# A nanobody against a Clostridium TIGR04540 family protein

Our target is a TIGR04540 family protein from Clostridium: MRAKYKNPKDLGISLKDLVDLYQDNLMEFDHLEEKVTKIVEASKEIFYKNGKIATKIADILEPERIEIINGILAEK

Our starting nanobody, numbered sequentially along the chain, is: QVQLQESGGGLVQAGGSLRLSCAASGRNNNFHAMGWFRQAPGKEREFVTAIRLGSGSTNYADSVKGRFTISRDNAKNTAYLQMNSLKPEDTAVYYCAGTWSRRVRDAEMYAYWGQGTQVTVSS

Computed backbone of the complex, before any changes:
């Protein structure tokens, strides 16, 4: 996984894959949290639009994965 | 979708004990933490306790420390709340909830909630 993304589709797919590994019990929560936090921080200009997850990324993630990511990204 | 089902509520005399259960079923039931909140009539919902499912670490509201104990059974995806030395002020609807946030005291961070179970403590 790259630390920084320029393409919203690639960012969305990378986040989806991380969440899927976690939901399949192939990654622990602390590891998922570290990866998601670093990726979003490095690419926040394409992850967020108007204070929300960019529509293209949200469509790739779908609501269930967004719930997990929102829980992770909640104020640190 | 995950579903949370509470059980074990009821009527008990002050000084008594109750044990609440919360079973998580369905997909996406691998929360970071499960917690219990309560709401008495006319009051805001308040945090009672939470357990982080990976580490087993617990967090308690000051008002219940030493009287309530949260635990979990990983094989059954179930959290338990043992309530001892119950007081009339413990009377409330108790809600189980699940979260992926480390902010376990904040009800806003909980994505899924049970329907609640009534606990009534008579004097």
């Amino acid at each position: 996984m790259r630390a920084k993304y320029k393409n919203p589709k690639d960012l969305g797919i990378s986040l989806k894959d991380l969440v899927d590994l976690y939901q399949d019990n192939l990654m622990e929560f602390d590891h998922l949290e570290e990866k998601v936090t670093k990726i979003v921080e490095a690419s926040k200009e394409i992850f967020y639009k108007n204070g929300k997850i960019a529509t293209k990324i949200a469509d790739i993630l779908e609501p269930e994965r967004i719930e997990i990511i929102n829980g992770i990204l909640a104020e640190k | 979708q995950v579903q949370l089902q509470e059980s074990g509520g009821g009527l008990v005399q002050a000084g008594g004990s109750l044990r609440l259960s919360c079973a998580a079923s369905g997909r996406n039931n691998n929360f970071h933490a499960m917690g219990w909140f309560r709401q008495a009539p006319g009051k805001e919902r308040e945090f009672v306790t939470a357990i982080r499912l990976g580490s087993g670490s617990t967090n308690y509201a000051d008002s219940v420390k030493g009287r309530f104990t949260i635990s979990r059974d990983n094989a059954k995806n179930t959290a338990y709340l043992q309530m001892n030395s119950l007081k009339p002020e413990d009377t409330a609807v108790y809600y189980c909830a699940g979260t992926w946030s480390r902010r376990v005291r904040d009800a806003e961070m909980y994505a899924y909630w049970g329907q609640g179970t009534q606990v009534t403590v008579s004097s």

Every structure and outcome I describe is a computed prediction, with no affinity measurement behind it.

## Around the target's G71

Our first step is S101->L, in the binder's CDR3, where the serine rests against the target's G71. The variant's engagement with the target likely fades sharply. The modelling no longer finds a convincing complex. Glycine has no side chain, so a neighbour can lie very close to the helix there, and I suspect leucine needs more room than that allows.

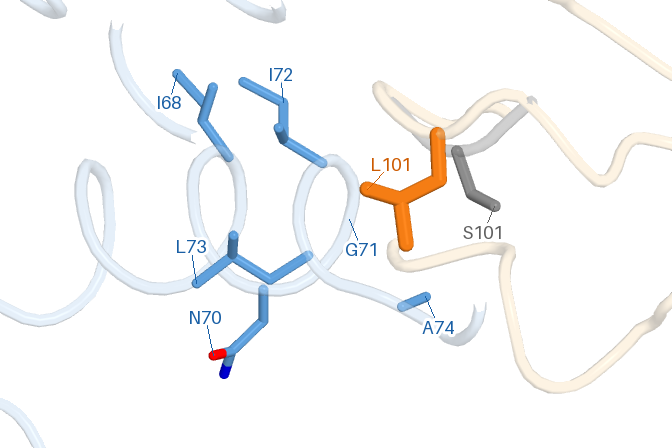
S101->L is laid onto the earlier pose near target residues I68 and N70 through A74, with the old side chain gray, the new one orange and the target blue. Throughout, dashed lines are the polar contacts of just the one model drawn; only those that persist from model to model count as bonds in the text.

Next we examine S101->A, at the same serine on the target's G71. Predicted binding is essentially unaffected. Alanine keeps that contact, and the binder's N28 picks up one with the target's I68. Small size seems to matter more here than the hydroxyl. With no clear gain, we keep serine.

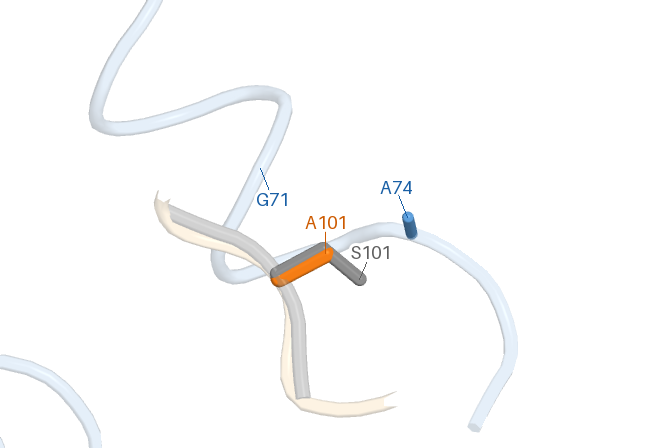
S101->A is shown with the target's G71 and A74.

## CDR1 and the target's Y22 and Q23

F31->I replaces a CDR1 phenylalanine that only grazes the target's Y22. The variant is predicted to bind far worse, and it has no dependable pose. So slight a contact doesn't explain that. Perhaps the ring supports the shape of the binder's own loop, and we leave it in place.

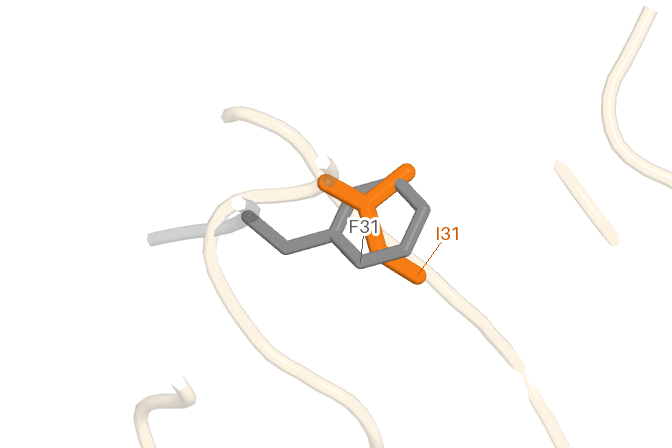
F31->I is shown with no target residue close enough to be drawn.

Also in CDR1, N28->Y replaces an asparagine that hydrogen-bonds to the target's Q23. My guess, from the prediction, is that it strengthens binding. Tyrosine lies against the target's Q23, E64, R65 and I68 and hydrogen-bonds to R65. The binder's N30 gains a hydrogen bond to the target's N25, although its Y112 lets go of the target's E67 and its R27 comes near the like-charged target R65. The ring's broader contact probably outweighs those costs. This becomes our working design.

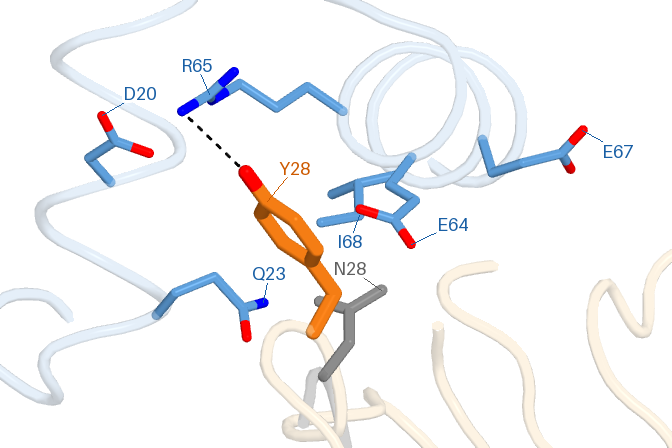
N28->Y is shown with the target's D20, Q23, E64, R65, E67 and I68.

## CDR3 and the target's C-terminal end

In CDR3, R103->F replaces an arginine that leans on the target's E75. What it produces, in the model, is tighter binding. Phenylalanine covers both E75 and K76 of the target, and the binder's D106 forms a salt bridge with K76. Meanwhile, the binder's N30 loses its bond to the target's N25, and R102 loses its hold on the target's D30 and E33. A flat ring may sit well on the carbon stretches of glutamate and lysine, and removing a positive charge beside K76 may help too. We carry F103 forward alongside Y28.

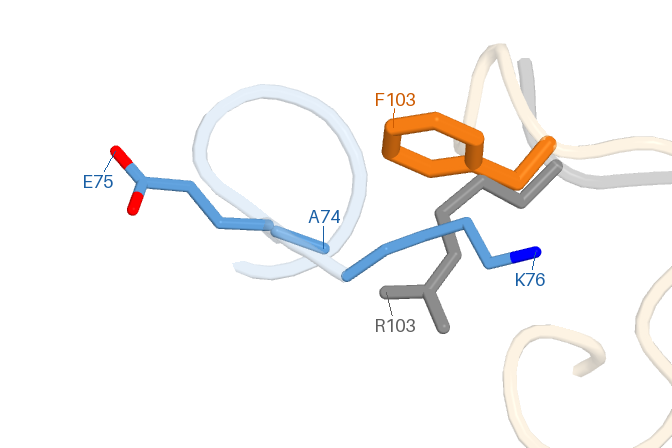
R103->F is shown with the target's A74, E75 and K76.

F103->M exchanges that ring on the target's E75 and K76 for a flexible chain. This variant's engagement likely falls a long way. Yet methionine still touches both residues and reaches the target's A74 as well, so the contacts don't account for the loss. My inference is that the ring's rigid shape matters beyond its being hydrophobic. Phenylalanine stays.

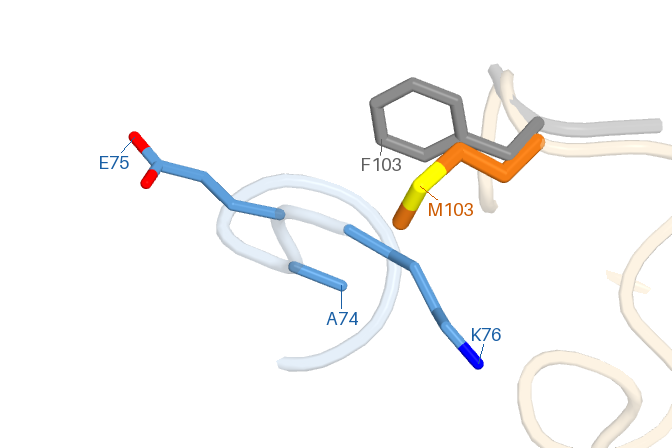
F103->M is shown with the target's A74, E75 and K76.

Now consider R102->N. In the working design, this CDR3 arginine only brushes the target's E33, I72 and A74. Computed binding is greatly diminished, and no reliable complex emerges. Those light contacts are a poor explanation, but arginine does offer a long reach and a positive charge near the acidic E33. Asparagine offers neither, and we keep R102.

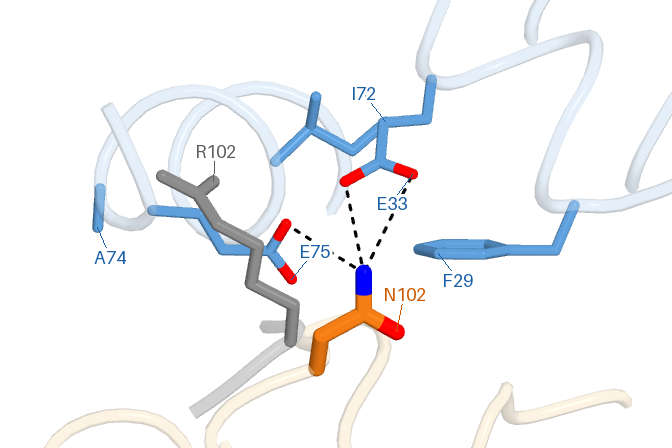
R102->N is shown with the target's F29, E33, I72, A74 and E75.

## The target's G71, F29 and their surroundings

We return to S101->A, now with Y28 and F103 in the binder and the serine still against the target's G71. The variant is expected to bind about as well as the working design. Alanine again preserves the contact, which supports the idea that either small residue fits. Serine remains.

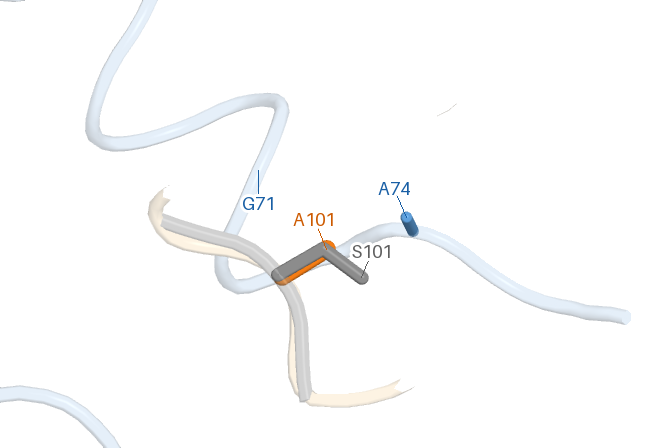
S101->A is shown in this background with the target's G71 and A74.

The next step combines F31->R/S101->A/Y112->F. The binder's F31 skims the target's Y22, S101 sits on its G71, and Y112 in CDR3 both lies against its E67 and hydrogen-bonds to it. I expect this combination to weaken binding severely. The model cannot place the variant with confidence. Since A101 is tolerated alone, suspicion falls on the lost ring at 31 or the lost hydroxyl at 112, but we cannot separate them. We adopt none of the three.

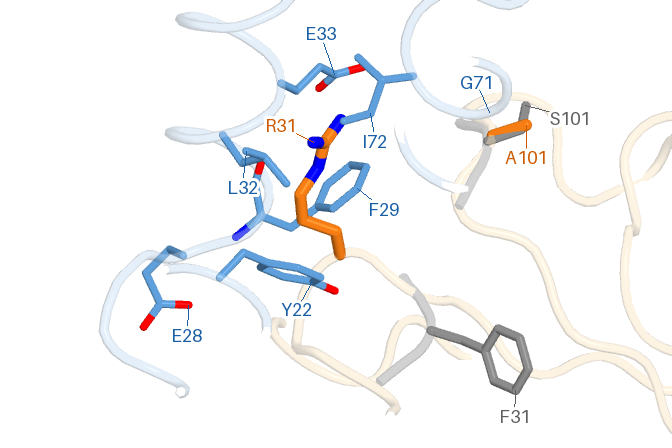
F31->R and S101->A are laid onto the earlier pose near the target's Y22, E28, F29, L32, E33, G71 and I72.

H32->V changes the CDR1 histidine that lies against the target's F29. What it produces is much weaker predicted binding, with no trustworthy pose. Histidine can present a flat face to a phenylalanine ring, which the short, branched valine probably cannot imitate. We keep H32.

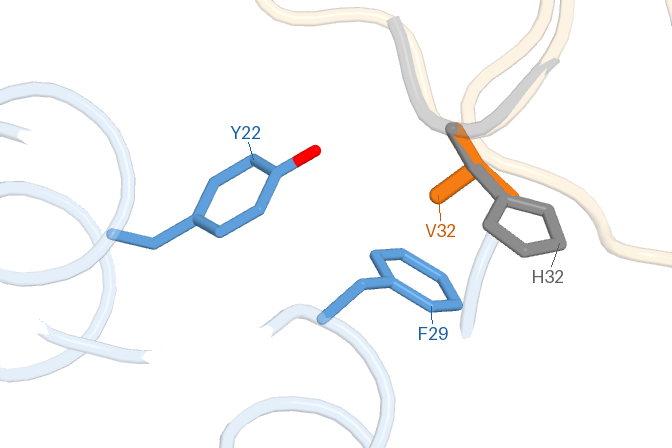
H32->V is laid onto the earlier pose near the target's Y22 and F29.

## From the target's tail to its E64 and E67

M109->R replaces a CDR3 methionine in contact with the target's A74. The variant's engagement likely fades. Arginine retains that contact and even adds a hydrogen bond to the backbone of the target's E75. It may be that a positive charge so near the target's K76 costs more than the bond repays. Methionine stays.

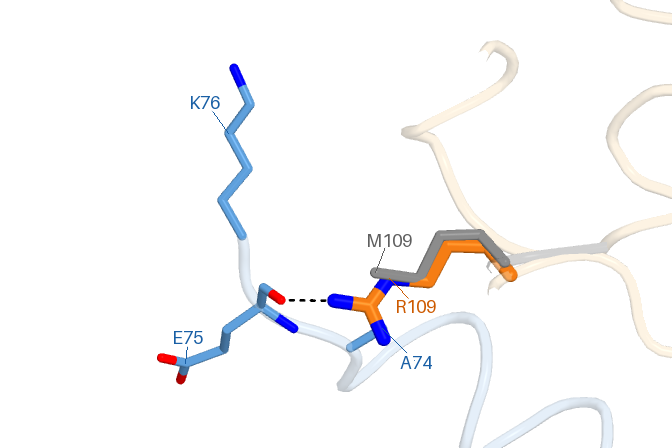
M109->R is shown with the target's A74, E75 and K76.

Here we examine H32->A/D106->Y/Y112->K. The binder's H32 meets the target's F29, D106 in CDR3 rests on its K76 and forms a salt bridge with it, and Y112 contacts and hydrogen-bonds to its E67. Modelled binding drops steeply, and no credible pose remains. Three contact points change at once, so I cannot assign the blame, although losing the histidine ring would fit what we see with valine. The working design is unchanged.

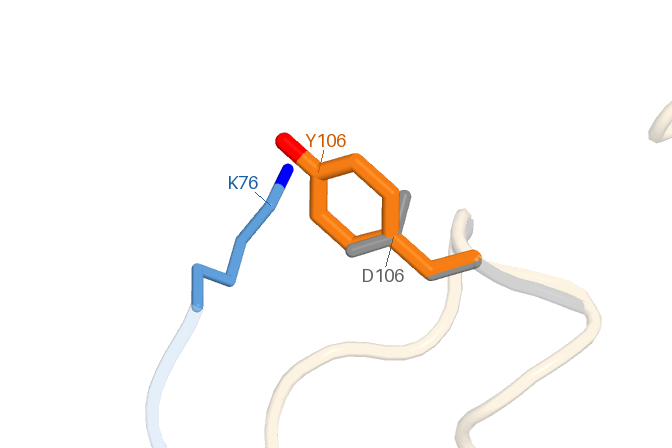
D106->Y, one of the three substitutions, is laid onto the earlier pose beside the target's K76.

Y28->N/W100->F/Y112->N alters three aromatic residues of the binder. Y28 lies across the target's Q23, E64, R65 and I68, with a hydrogen bond to R65. W100, in CDR3, touches the target's F29, E67 and I68, and Y112 contacts and hydrogen-bonds to E67. The variant is predicted to bind the target better.

The restored N28 now hydrogen-bonds to the target's Q23, E67 and the backbone of E64, while touching E64 and I68. F100 keeps E67 and I68 but gives up F29, and N112 keeps the bond to E67. The binder's R27 also gains a salt bridge with the target's E64, and N30 regains its bond to the target's N25. Smaller side chains may let the loops settle into a better polar network, though no one substitution can take the credit. All three enter the working design.

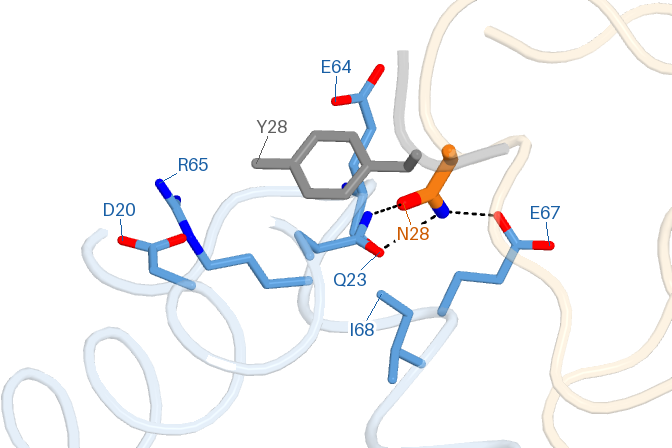
Y28->N, one of the three substitutions, is shown with the target's D20, Q23, E64, R65, E67 and I68.

Now we take D106->Y alone, replacing the binder aspartate that rests on the target's K76 and pairs with its charge. My guess from the modelling is that it weakens binding greatly. No convincing complex is found. Tyrosine removes the negative charge and adds bulk, and either could disturb the fit around the lysine. We keep D106.

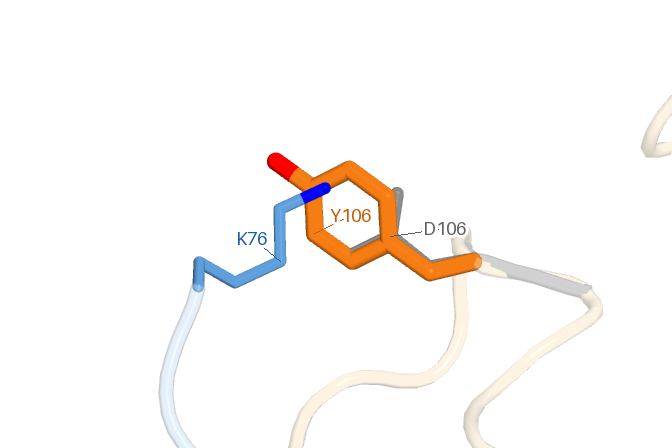
D106->Y is laid onto the earlier pose beside the target's K76.

N28->R replaces the binder asparagine that bonds to the target's Q23, E64 and E67 and touches I68. What it produces, by prediction, is weaker binding. Despite the glutamates nearby, arginine makes only a glancing contact with Q23, while the binder's N30 gains a bond to that residue's backbone. Asparagine and tyrosine each settle into this patch in their own way, and arginine apparently does not. N28 stays.

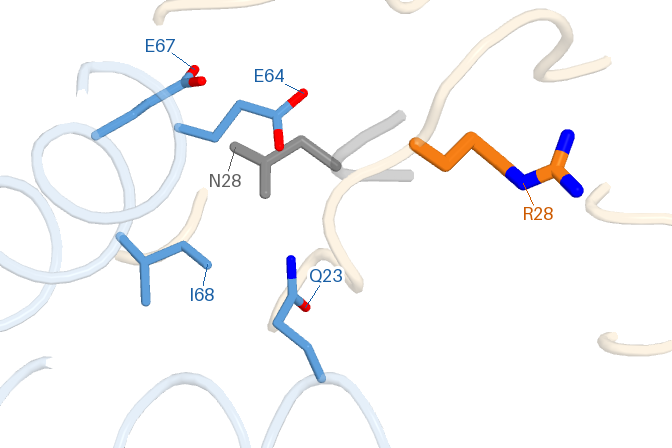
N28->R is shown with the target's Q23, E64, E67 and I68.

S101->N/R102->G/F103->Y changes three consecutive CDR3 residues. S101 sits on the target's G71, and F103 covers its E75 and K76. R102 now forms a salt bridge with the target's E33 and a hydrogen bond to the backbone of I72. This variant's engagement likely fades drastically, and its pose is unresolved. Crowding at 101 and losing the arginine would both fit earlier steps, but the effects are entangled, and we learn nothing separate about tyrosine at 103. We keep the working design.

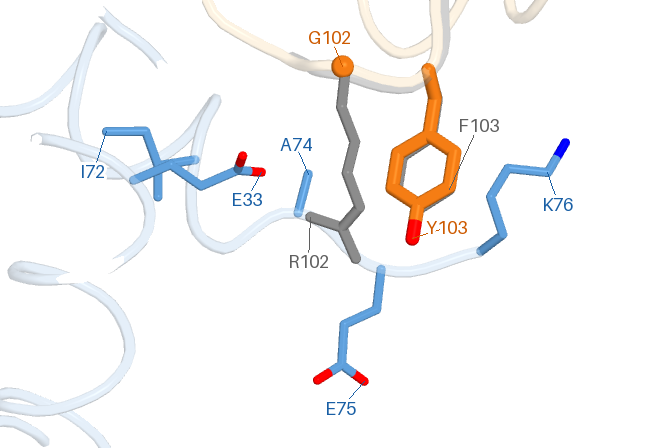
R102->G and F103->Y are laid onto the earlier pose near the target's E33, I72, A74, E75 and K76.

## The whole interface

The best design overall carries W100->F/R103->F/Y112->N, with position 28 back at asparagine. It has a confidently modelled interface and is predicted to bind far better than the starting nanobody.

Its sequence is: QVQLQESGGGLVQAGGSLRLSCAASGRNNNFHAMGWFRQAPGKEREFVTAIRLGSGSTNYADSVKGRFTISRDNAKNTAYLQMNSLKPEDTAVYYCAGTFSRFVRDAEMYANWGQGTQVTVSS

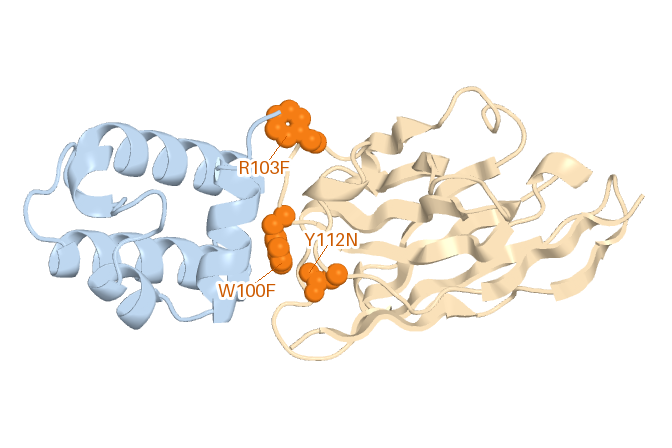
The final complex is shown with the target pale blue, the binder pale orange and the side chains that differ from the start as orange spheres.

So what does this target want? Around its Q23, E64, E67 and I68, the predictions favor a polar network beside an aromatic ring. The binder's R27 pairs with E64, N28 and N112 supply hydrogen bonds, and F100 lies on E67 and I68, with the choices at 28, 100 and 112 supported as a set. In the rest of CDR1, the predictions favor keeping N30 against the target's Y22 and N25, the H32 ring against its F29, and F31 despite its slight contact.

Along CDR3, they favor serine or alanine at 101 over the target's G71, and arginine at 102 reaching toward its E33. The target's tail is best met by phenylalanine at 103, uncharged methionine at 109 and aspartate at 106, which joins the binder's E108 in pairing with the target's K76. The predictions argue against bulk at 101, arginine at 28 or 109, giving up the rings at 31, 32 or 103, and removing the charges at 102 or 106.